# Interface swaps in a minibinder against a Catellatospora Lsr2 domain protein

The target is an Lsr2 dimerization domain-containing protein from Catellatospora.

Target sequence: MATRKLVLTVDDIDGTHPAKTITFGYQGRTYEIDLSDAHASQIHDALAPFIAAARAIDRTCGHKPRTQANRR

Starting binder sequence: SRELRRRIDRLERETRRRVPGSPLGARIVVLAAQLREISPRAASFLLGLLSIALDAIEASRRRGGSARDARRIASLLNVTASLTAPARPRAQ

In silico complex, binder last:
């Protein structure tokens, strides 16, 4: 008998499946949740205007400075 | 959990302090209280959304409080409310 591991990701709000892990950062804290496509779409639609108004900052090796050129 | 309760309590206090008299701020306080009744993982995430809403209310007030800002913030709070309340789906 073959045994297979099934990783089932379920929505953290209501337990439905399938779900996927969504991550966002705000004010230095990273948030993570597993959401169905329906819930993920609701959150994306509600957050989209705020994300569009925000500037993305990549603090790794990316070079996207707009103010002063720090060597990293 | 005790850490989650502390985060909820702090959000309620900050909302009352930073945006007093705001109807949208009053909604944040109500929703924050409801986070005590759902799973800690969902509550932690939704606290992040409420923090965004609080900052947005404060920023909007500095800009004169446009109806567009109010609709955007209300939309975020509506989604948060939908995710904190138990779903009662229609019979179809």
């Amino acid at each position: 008998m073959a045994t297979r591991k099934l990783v089932l990701t379920v929505d953290d709000i209501d337990g439905t499946h399938p779900a996927k892990t969504i991550t966002f950062g705000y004010q230095g804290r990273t948030y993570e949740i597993d959401l169905s496509d329906a819930h993920a779409s609701q959150i994306h639609d509600a957050l989209a205007p705020f994300i569009a108004a925000a500037r993305a900052i990549d603090r790794t090796c990316g070079h996207k400075p707009r103010t002063q050129a720090n060597r990293r | 959990s005790r850490e989650l309760r502390r985060r909820i309590d702090r959000l309620e206090r900050e909302t009352r302090r930073r945006v007093p008299g705001s109807p949208l701020g009053a909604r944040i306080v109500v929703l924050a209280a409801q986070l005590r009744e759902i799973s800690p993982r969902a509550a932690s995430f939704l606290l992040g959304l409420l923090s965004i809403a609080l900052d947005a209310i404060e920023a909007s007030r500095r800009r004169g409080g446009s109806a567009r800002d109010a609709r955007r913030i209300a939309s975020l709070l509506n989604v948060t409310a939908s995710l904190t309340a138990p779903a009662r789906p229609r019979a179809q």

All structures and binding effects described here are computational predictions, not measurements.

## Helices 3 and 4 and the target's nonpolar surface

Step 1 gives the binder glutamine in place of Ile73 and phenylalanine in place of Leu76, a pair annotated by prediction as strongly affinity-reducing. Both original helix 4 residues rest on target Phe50, and Leu76 also meets target Leu47. The variant has no reliable bound arrangement. Added polarity or added bulk could disturb this nonpolar patch, but the two effects cannot be separated.

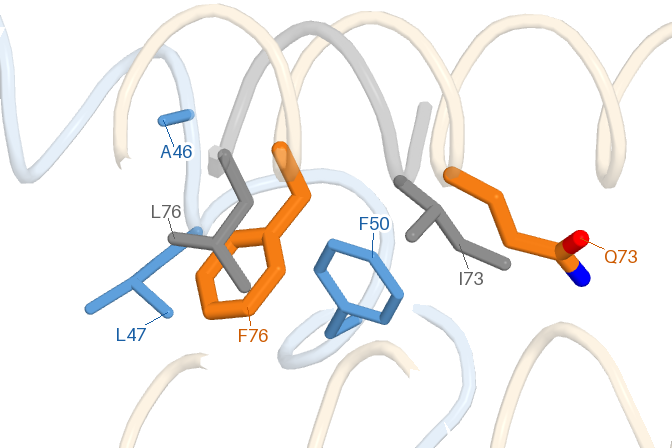
Gln73 and Phe76 overlaid on the earlier pose near target Ala46, Leu47 and Phe50, with old side chains gray, new ones orange and target residues blue. Here and below, any dashes link polar atoms that lie close in one sampled model; the text counts only contacts that most of the models share.

Carrying leucine in place of Gly48, the step 2 binder is predicted to interact far more weakly than the current lead, still the starting design. This helix 3 glycine only grazes target Phe24 and Tyr31, and with leucine the binder's placement becomes uncertain. Glycine's lack of a side chain may be what lets the helix approach these rings.

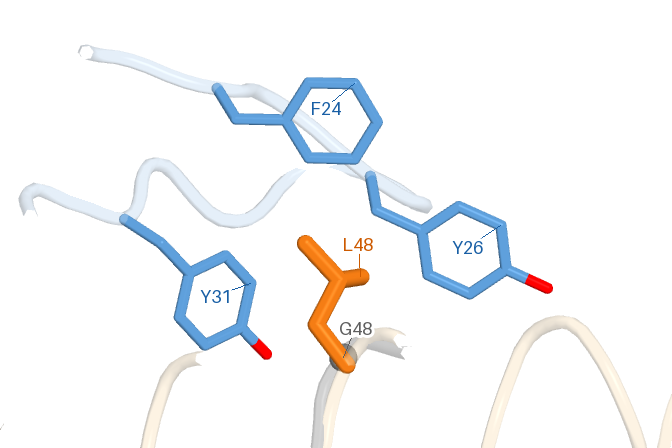
Leucine in place of Gly48, with target Phe24, Tyr26 and Tyr31.

In step 3, there is reason to expect that tyrosine in place of Val79 makes binding much weaker. The valine, on helix 4, fits against Gln42, Ile43 and Ala46 of a target helix. No dependable complex emerges with tyrosine, whose ring is plausibly too large for the space between the helices.

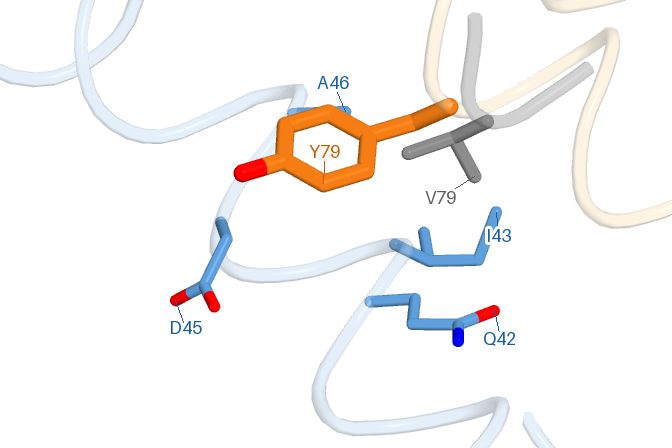
Tyrosine in place of Val79, with target Gln42, Ile43, Asp45 and Ala46.

The computed annotation for step 4, arginine in place of Leu83, is strongly affinity-reducing. One turn further along helix 4, the leucine contacts target Ile13, His39 and Ile43. The arginine variant cannot be placed with confidence, perhaps because a charge is costly to bury between two isoleucines.

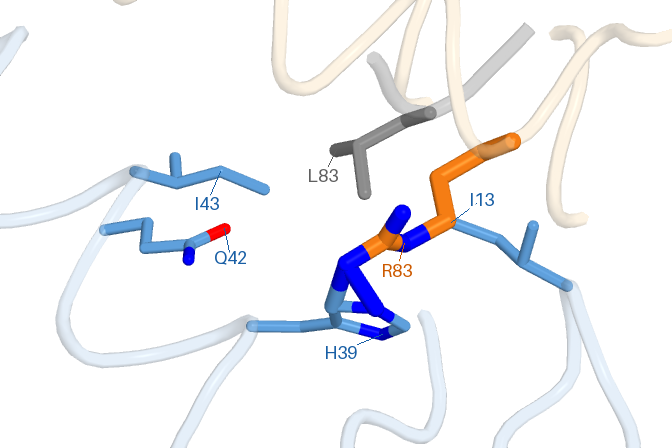
Arginine in place of Leu83, with target Ile13, His39, Gln42 and Ile43.

## Helix 3 and the target's strands

With tyrosine in place of Phe45 and lysine in place of Ile52, the step 5 binder forms a modelled interaction far weaker than that of the current lead. Binder Phe45 lies among target Phe24, Tyr31, Glu32, Ile33 and Ile43, while binder Ile52 touches target Phe24, Tyr26 and Phe50. The variant's contacts are unresolved. Each swap brings a polar group into largely hydrophobic surroundings, and either could be responsible.

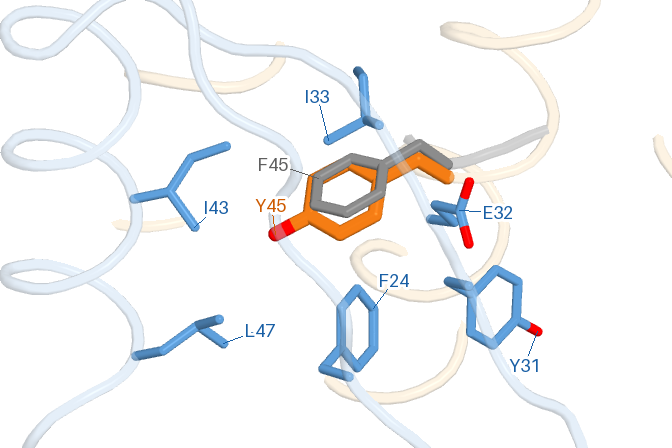
Tyrosine in place of Phe45, overlaid on the earlier pose with target Phe24, Tyr31, Ile33 and Ile43.

Methionine in place of Phe45, alone in step 6, is expected to make binding much weaker. The ring's broad contact with the target strands gives way to an uncertain binding mode. Since methionine is also nonpolar, hydrophobicity alone seems insufficient here, and the flat, rigid ring probably matters.

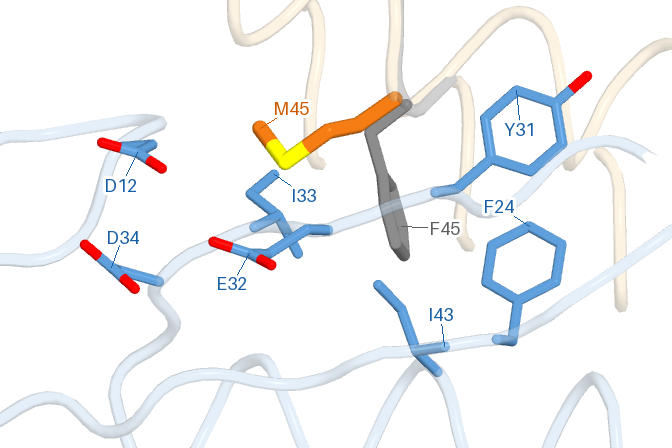
Methionine in place of Phe45, overlaid on the earlier pose with target Phe24, Tyr31, Ile33 and Ile43.

Step 7, methionine in place of Arg41 with isoleucine in place of Phe45, is predicted to be strongly affinity-reducing. The swaps remove both the aromatic ring and the charge behind Arg41's salt bridge to target Asp12, and no convincing complex results. Step 6 suggests that losing the ring could suffice, so the value of the salt bridge remains unknown.

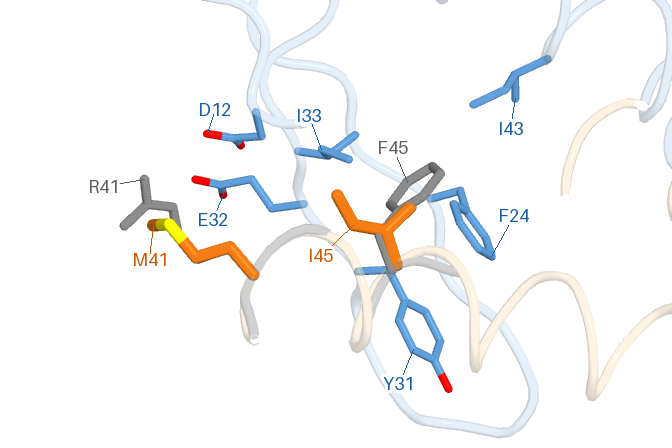
Met41 and Ile45 overlaid on the earlier pose, with target Asp12, Phe24, Tyr31 and Ile33.

## Along the target helix

Carrying phenylalanine in place of Ile52, the step 8 binder roughly matches the current lead in predicted affinity. The ring keeps isoleucine's contacts with target Tyr26 and Phe50 and trades target Phe24 for Leu47. This site apparently accepts a larger hydrophobic group without benefiting from it, and the swap is not kept.

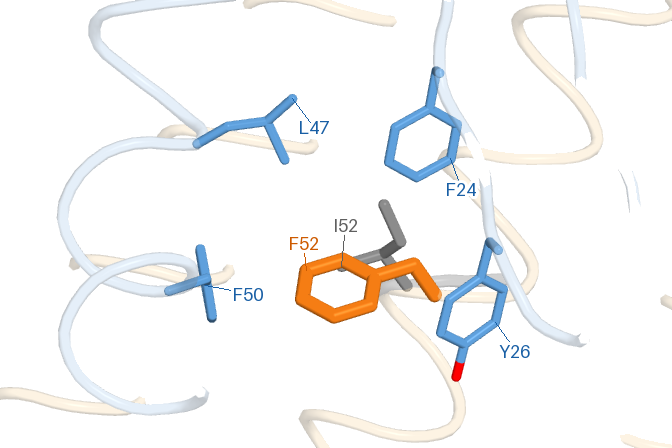
Phenylalanine in place of Ile52, with target Phe24, Tyr26, Leu47 and Phe50.

In step 9, leucine in place of Ser75 is expected to make binding neither appreciably stronger nor weaker. The helix 4 serine only brushes target Ala46, whereas leucine settles against it. However, binder Ile73 loses contact with target Phe50, which may offset the gain. Serine stays.

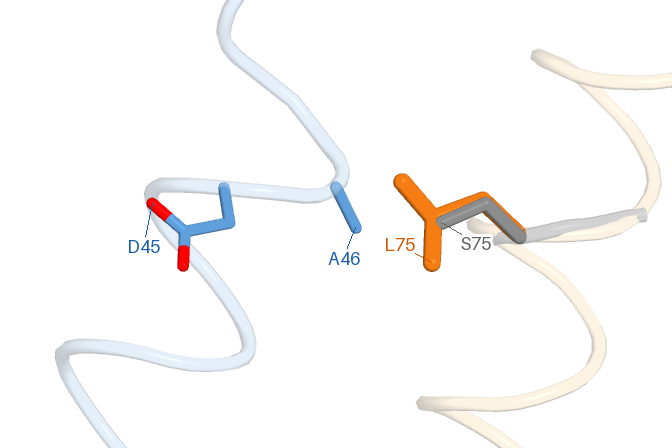
Leucine in place of Ser75, with target Asp45 and Ala46.

Step 10 has asparagine in place of Arg72 and glutamate in place of Leu83, and its computed annotation is strongly affinity-reducing. In the current lead, Arg72 leans on target Pro49, and Leu83 on target Ile13, His39 and Ile43. The variant has no trustworthy placement. A charge at binder position 83 is a plausible cause, as in step 4, although this pair does not isolate it.

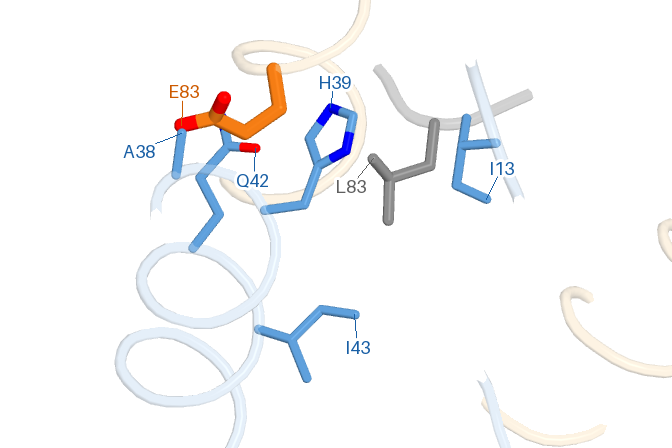
Glutamate in place of Leu83, overlaid on the earlier pose with target Ile13, His39 and Ile43.

With phenylalanine in place of Leu49 and tyrosine in place of Ile52, the step 11 binder is predicted to interact far more weakly than the current lead. These helix 3 neighbours originally share target Phe24, with Leu49 also reaching target Leu47, but the variant's contacts cannot be established. Position 52 accepts a ring in step 8, so the likelier difficulties are tyrosine's hydroxyl, extra bulk at position 49, or crowding between the two rings.

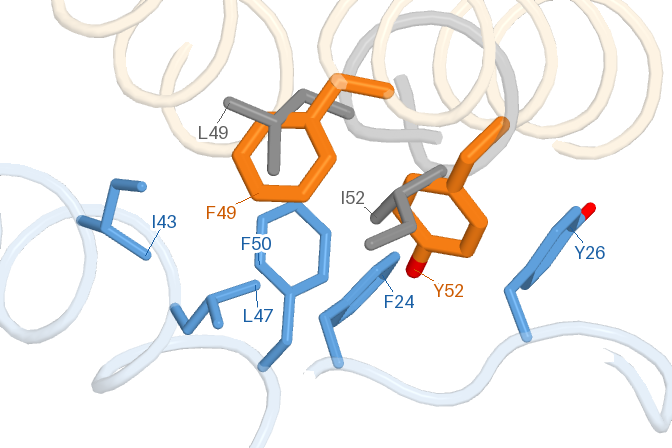
Binder Phe49 and Tyr52, with target Phe24, Tyr26, Ile43, Leu47 and Phe50.

In step 12, there is reason to expect that threonine in place of Val19, together with asparagine in place of Arg72, makes binding stronger. This variant becomes the current lead. Binder Asn72 retains the contact with target Pro49 and adds target Phe50, while binder Leu49 gains target Ile43. Position 19, in a binder loop, has no persistent target contact before or after. Closer packing may explain the gain, but neither swap can be credited alone. The tolerance of Asn72 here also points to glutamate as the main problem in step 10.

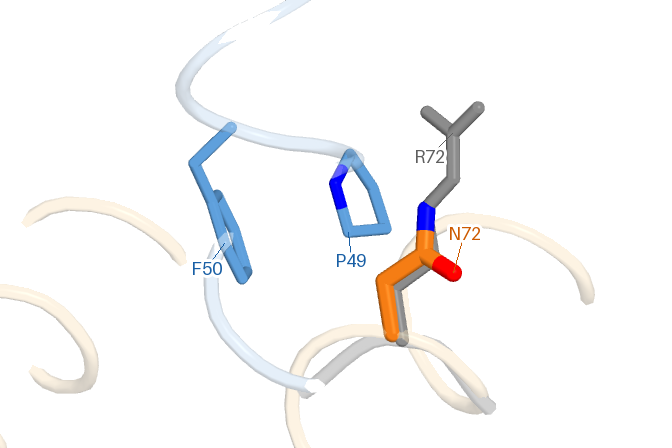
Asparagine in place of Arg72, with target Pro49 and Phe50.

## Target His39, the Ile13 loop and the adjoining core

Step 13, glutamine in place of Pro86, is annotated by prediction as affinity-enhancing and is carried forward. Proline, at the end of helix 4, makes no lasting target contact, whereas glutamine hydrogen-bonds to target His39. Binder Ala87 also comes to rest on target Ile13, although binder Phe45 loses target Glu32 and binder Leu49 loses target Ile43. The new hydrogen bond probably helps, and removing proline's backbone constraint may let the helix end sit more favorably.

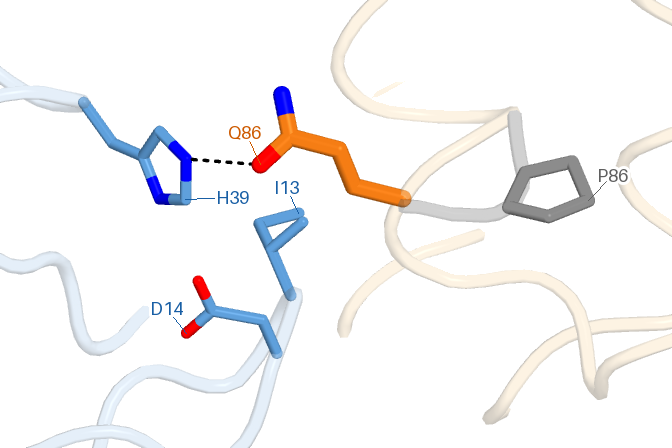
Glutamine in place of Pro86, with target Ile13, Asp14 and His39.

Carrying serine in place of Ala87, the step 14 binder forms a modelled interaction about equal to that of the current lead. This loop residue still touches target Ile13 and now also hydrogen-bonds to its backbone. The bond may only repay the cost of taking the hydroxyl out of water. Alanine is retained.

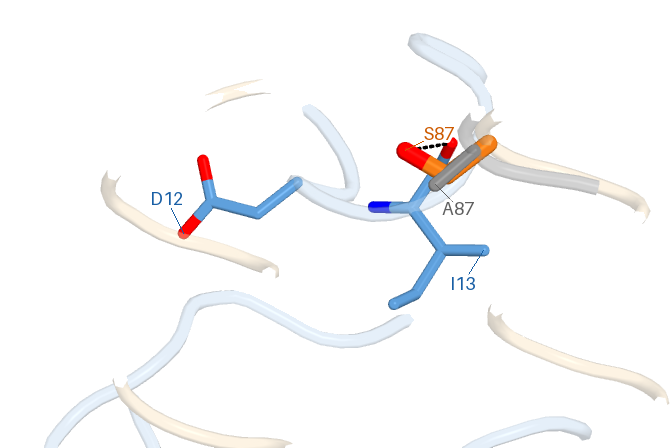
Serine in place of Ala87, with target Asp12 and Ile13.

Lysine in place of Leu49, in step 15, is expected to make binding much weaker. The leucine sits against target Phe24 and Leu47, and with lysine no reliable complex is found. Neither target side chain can compensate a buried charge well, which probably accounts for the loss.

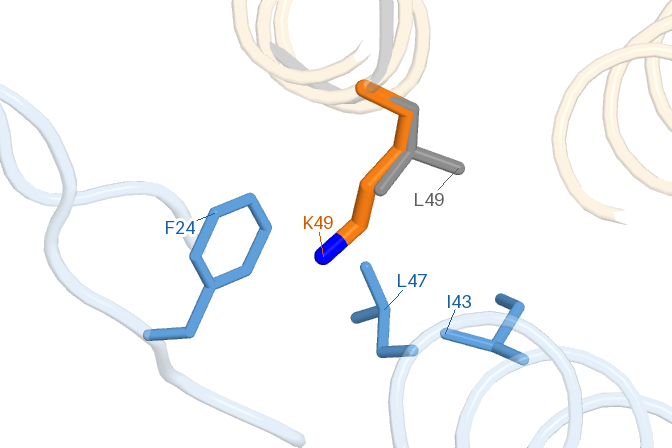
Lysine in place of Leu49, overlaid on the earlier pose with target Phe24, Ile43 and Leu47.

Step 16 combines asparagine in place of Ser44 with isoleucine in place of Thr80, and its computed annotation is affinity-enhancing. Both swaps enter the current lead. Position 44 on helix 3 only skims target Tyr31 before and after, and position 80 on helix 4 has no consistent target contact in either form. Elsewhere, binder Arg88 gains a backbone-to-backbone hydrogen bond with target Ile13 and a contact with target Asp14, while binder Ile52 loses target Phe24 and binder Ala87 loses target Ile13. The swapped residues' own contacts do not explain the gain, which may be an indirect effect of either or both.

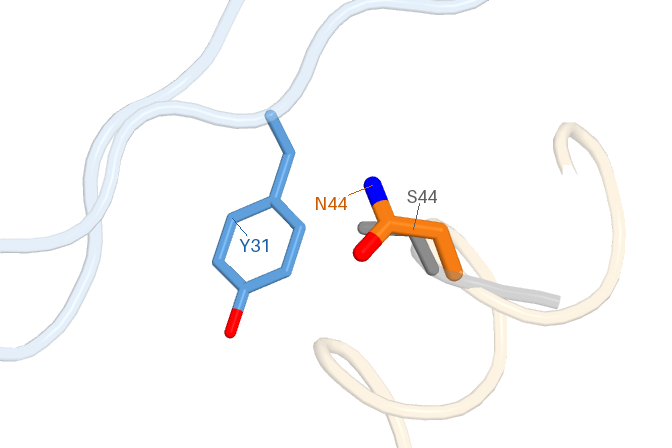
Asparagine in place of Ser44, with target Tyr31.

With threonine in place of Ala42, the step 17 binder approximately matches the current lead in predicted affinity. The helix 3 alanine lightly touches target Asp12, Ile13 and Ile33, whereas threonine hydrogen-bonds to the backbone of Asp12. Binder Arg41 gains a salt bridge to target Glu32 and binder Leu83 a contact with target Ile13, but binder Val79 loses target Ile43. The changes appear to balance, and the swap is not kept.

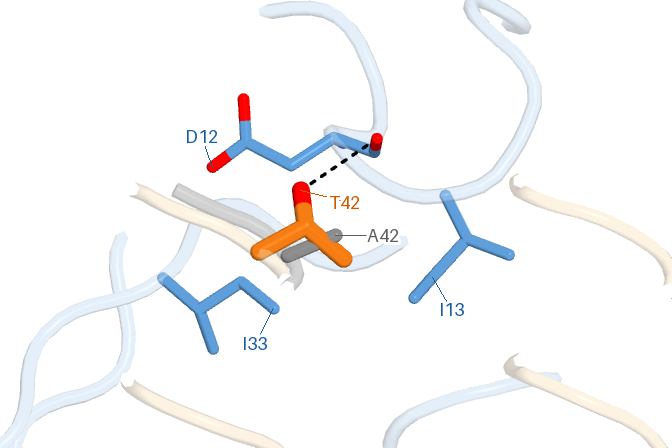
Threonine in place of Ala42, with target Asp12, Ile13 and Ile33.

## The whole interface

The best design is that of step 16, which carries Thr19, Asn44, Asn72, Ile80 and Gln86 and is predicted to bind far more strongly than the starting design.

Final binder sequence: SRELRRRIDRLERETRRRTPGSPLGARIVVLAAQLREISPRAANFLLGLLSIALDAIEASRRRGGSARDARNIASLLNVIASLTAQARPRAQ

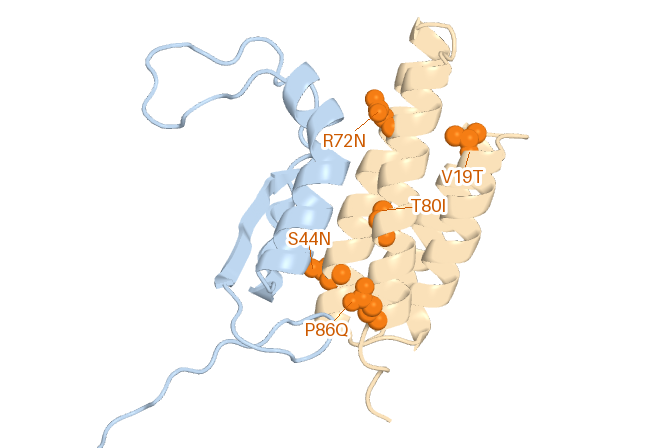
The final complex, with the target pale blue, the binder pale orange and side chains that differ from the start as orange spheres.

The predictions favor a binder that keeps a closely fitted hydrophobic face on helices 3 and 4. On helix 3, this means phenylalanine at position 45 against target Phe24, Ile33 and Ile43, glycine at 48, leucine at 49 against target Phe24 and Leu47, and isoleucine or phenylalanine at 52 beside target Tyr26. On helix 4, it means a compact valine at 79 and a nonpolar leucine at 83, both against target Ile43. Binder Ile73 and Leu76 cover target Phe50 and are best retained, though they are tested only together.

Around this core, the predictions favor glutamine at binder position 86 for its hydrogen bond to target His39. The best design also sets Asn72 against target Pro49 and pairs the Arg88 backbone with target Ile13. It preserves the salt bridge from Arg41 to target Asp12 and a hydrogen bond from Asp55 to target Tyr26, but the separate worth of these four contacts is untested.

The predictions disfavor charge at binder positions 49 and 83, bulky replacements at 48 and 79, and loss of the phenylalanine at 45. An additional contact is not necessarily a gain: extra packing at 75 and new hydrogen bonds from 42 or 87 leave computed affinity about where it was.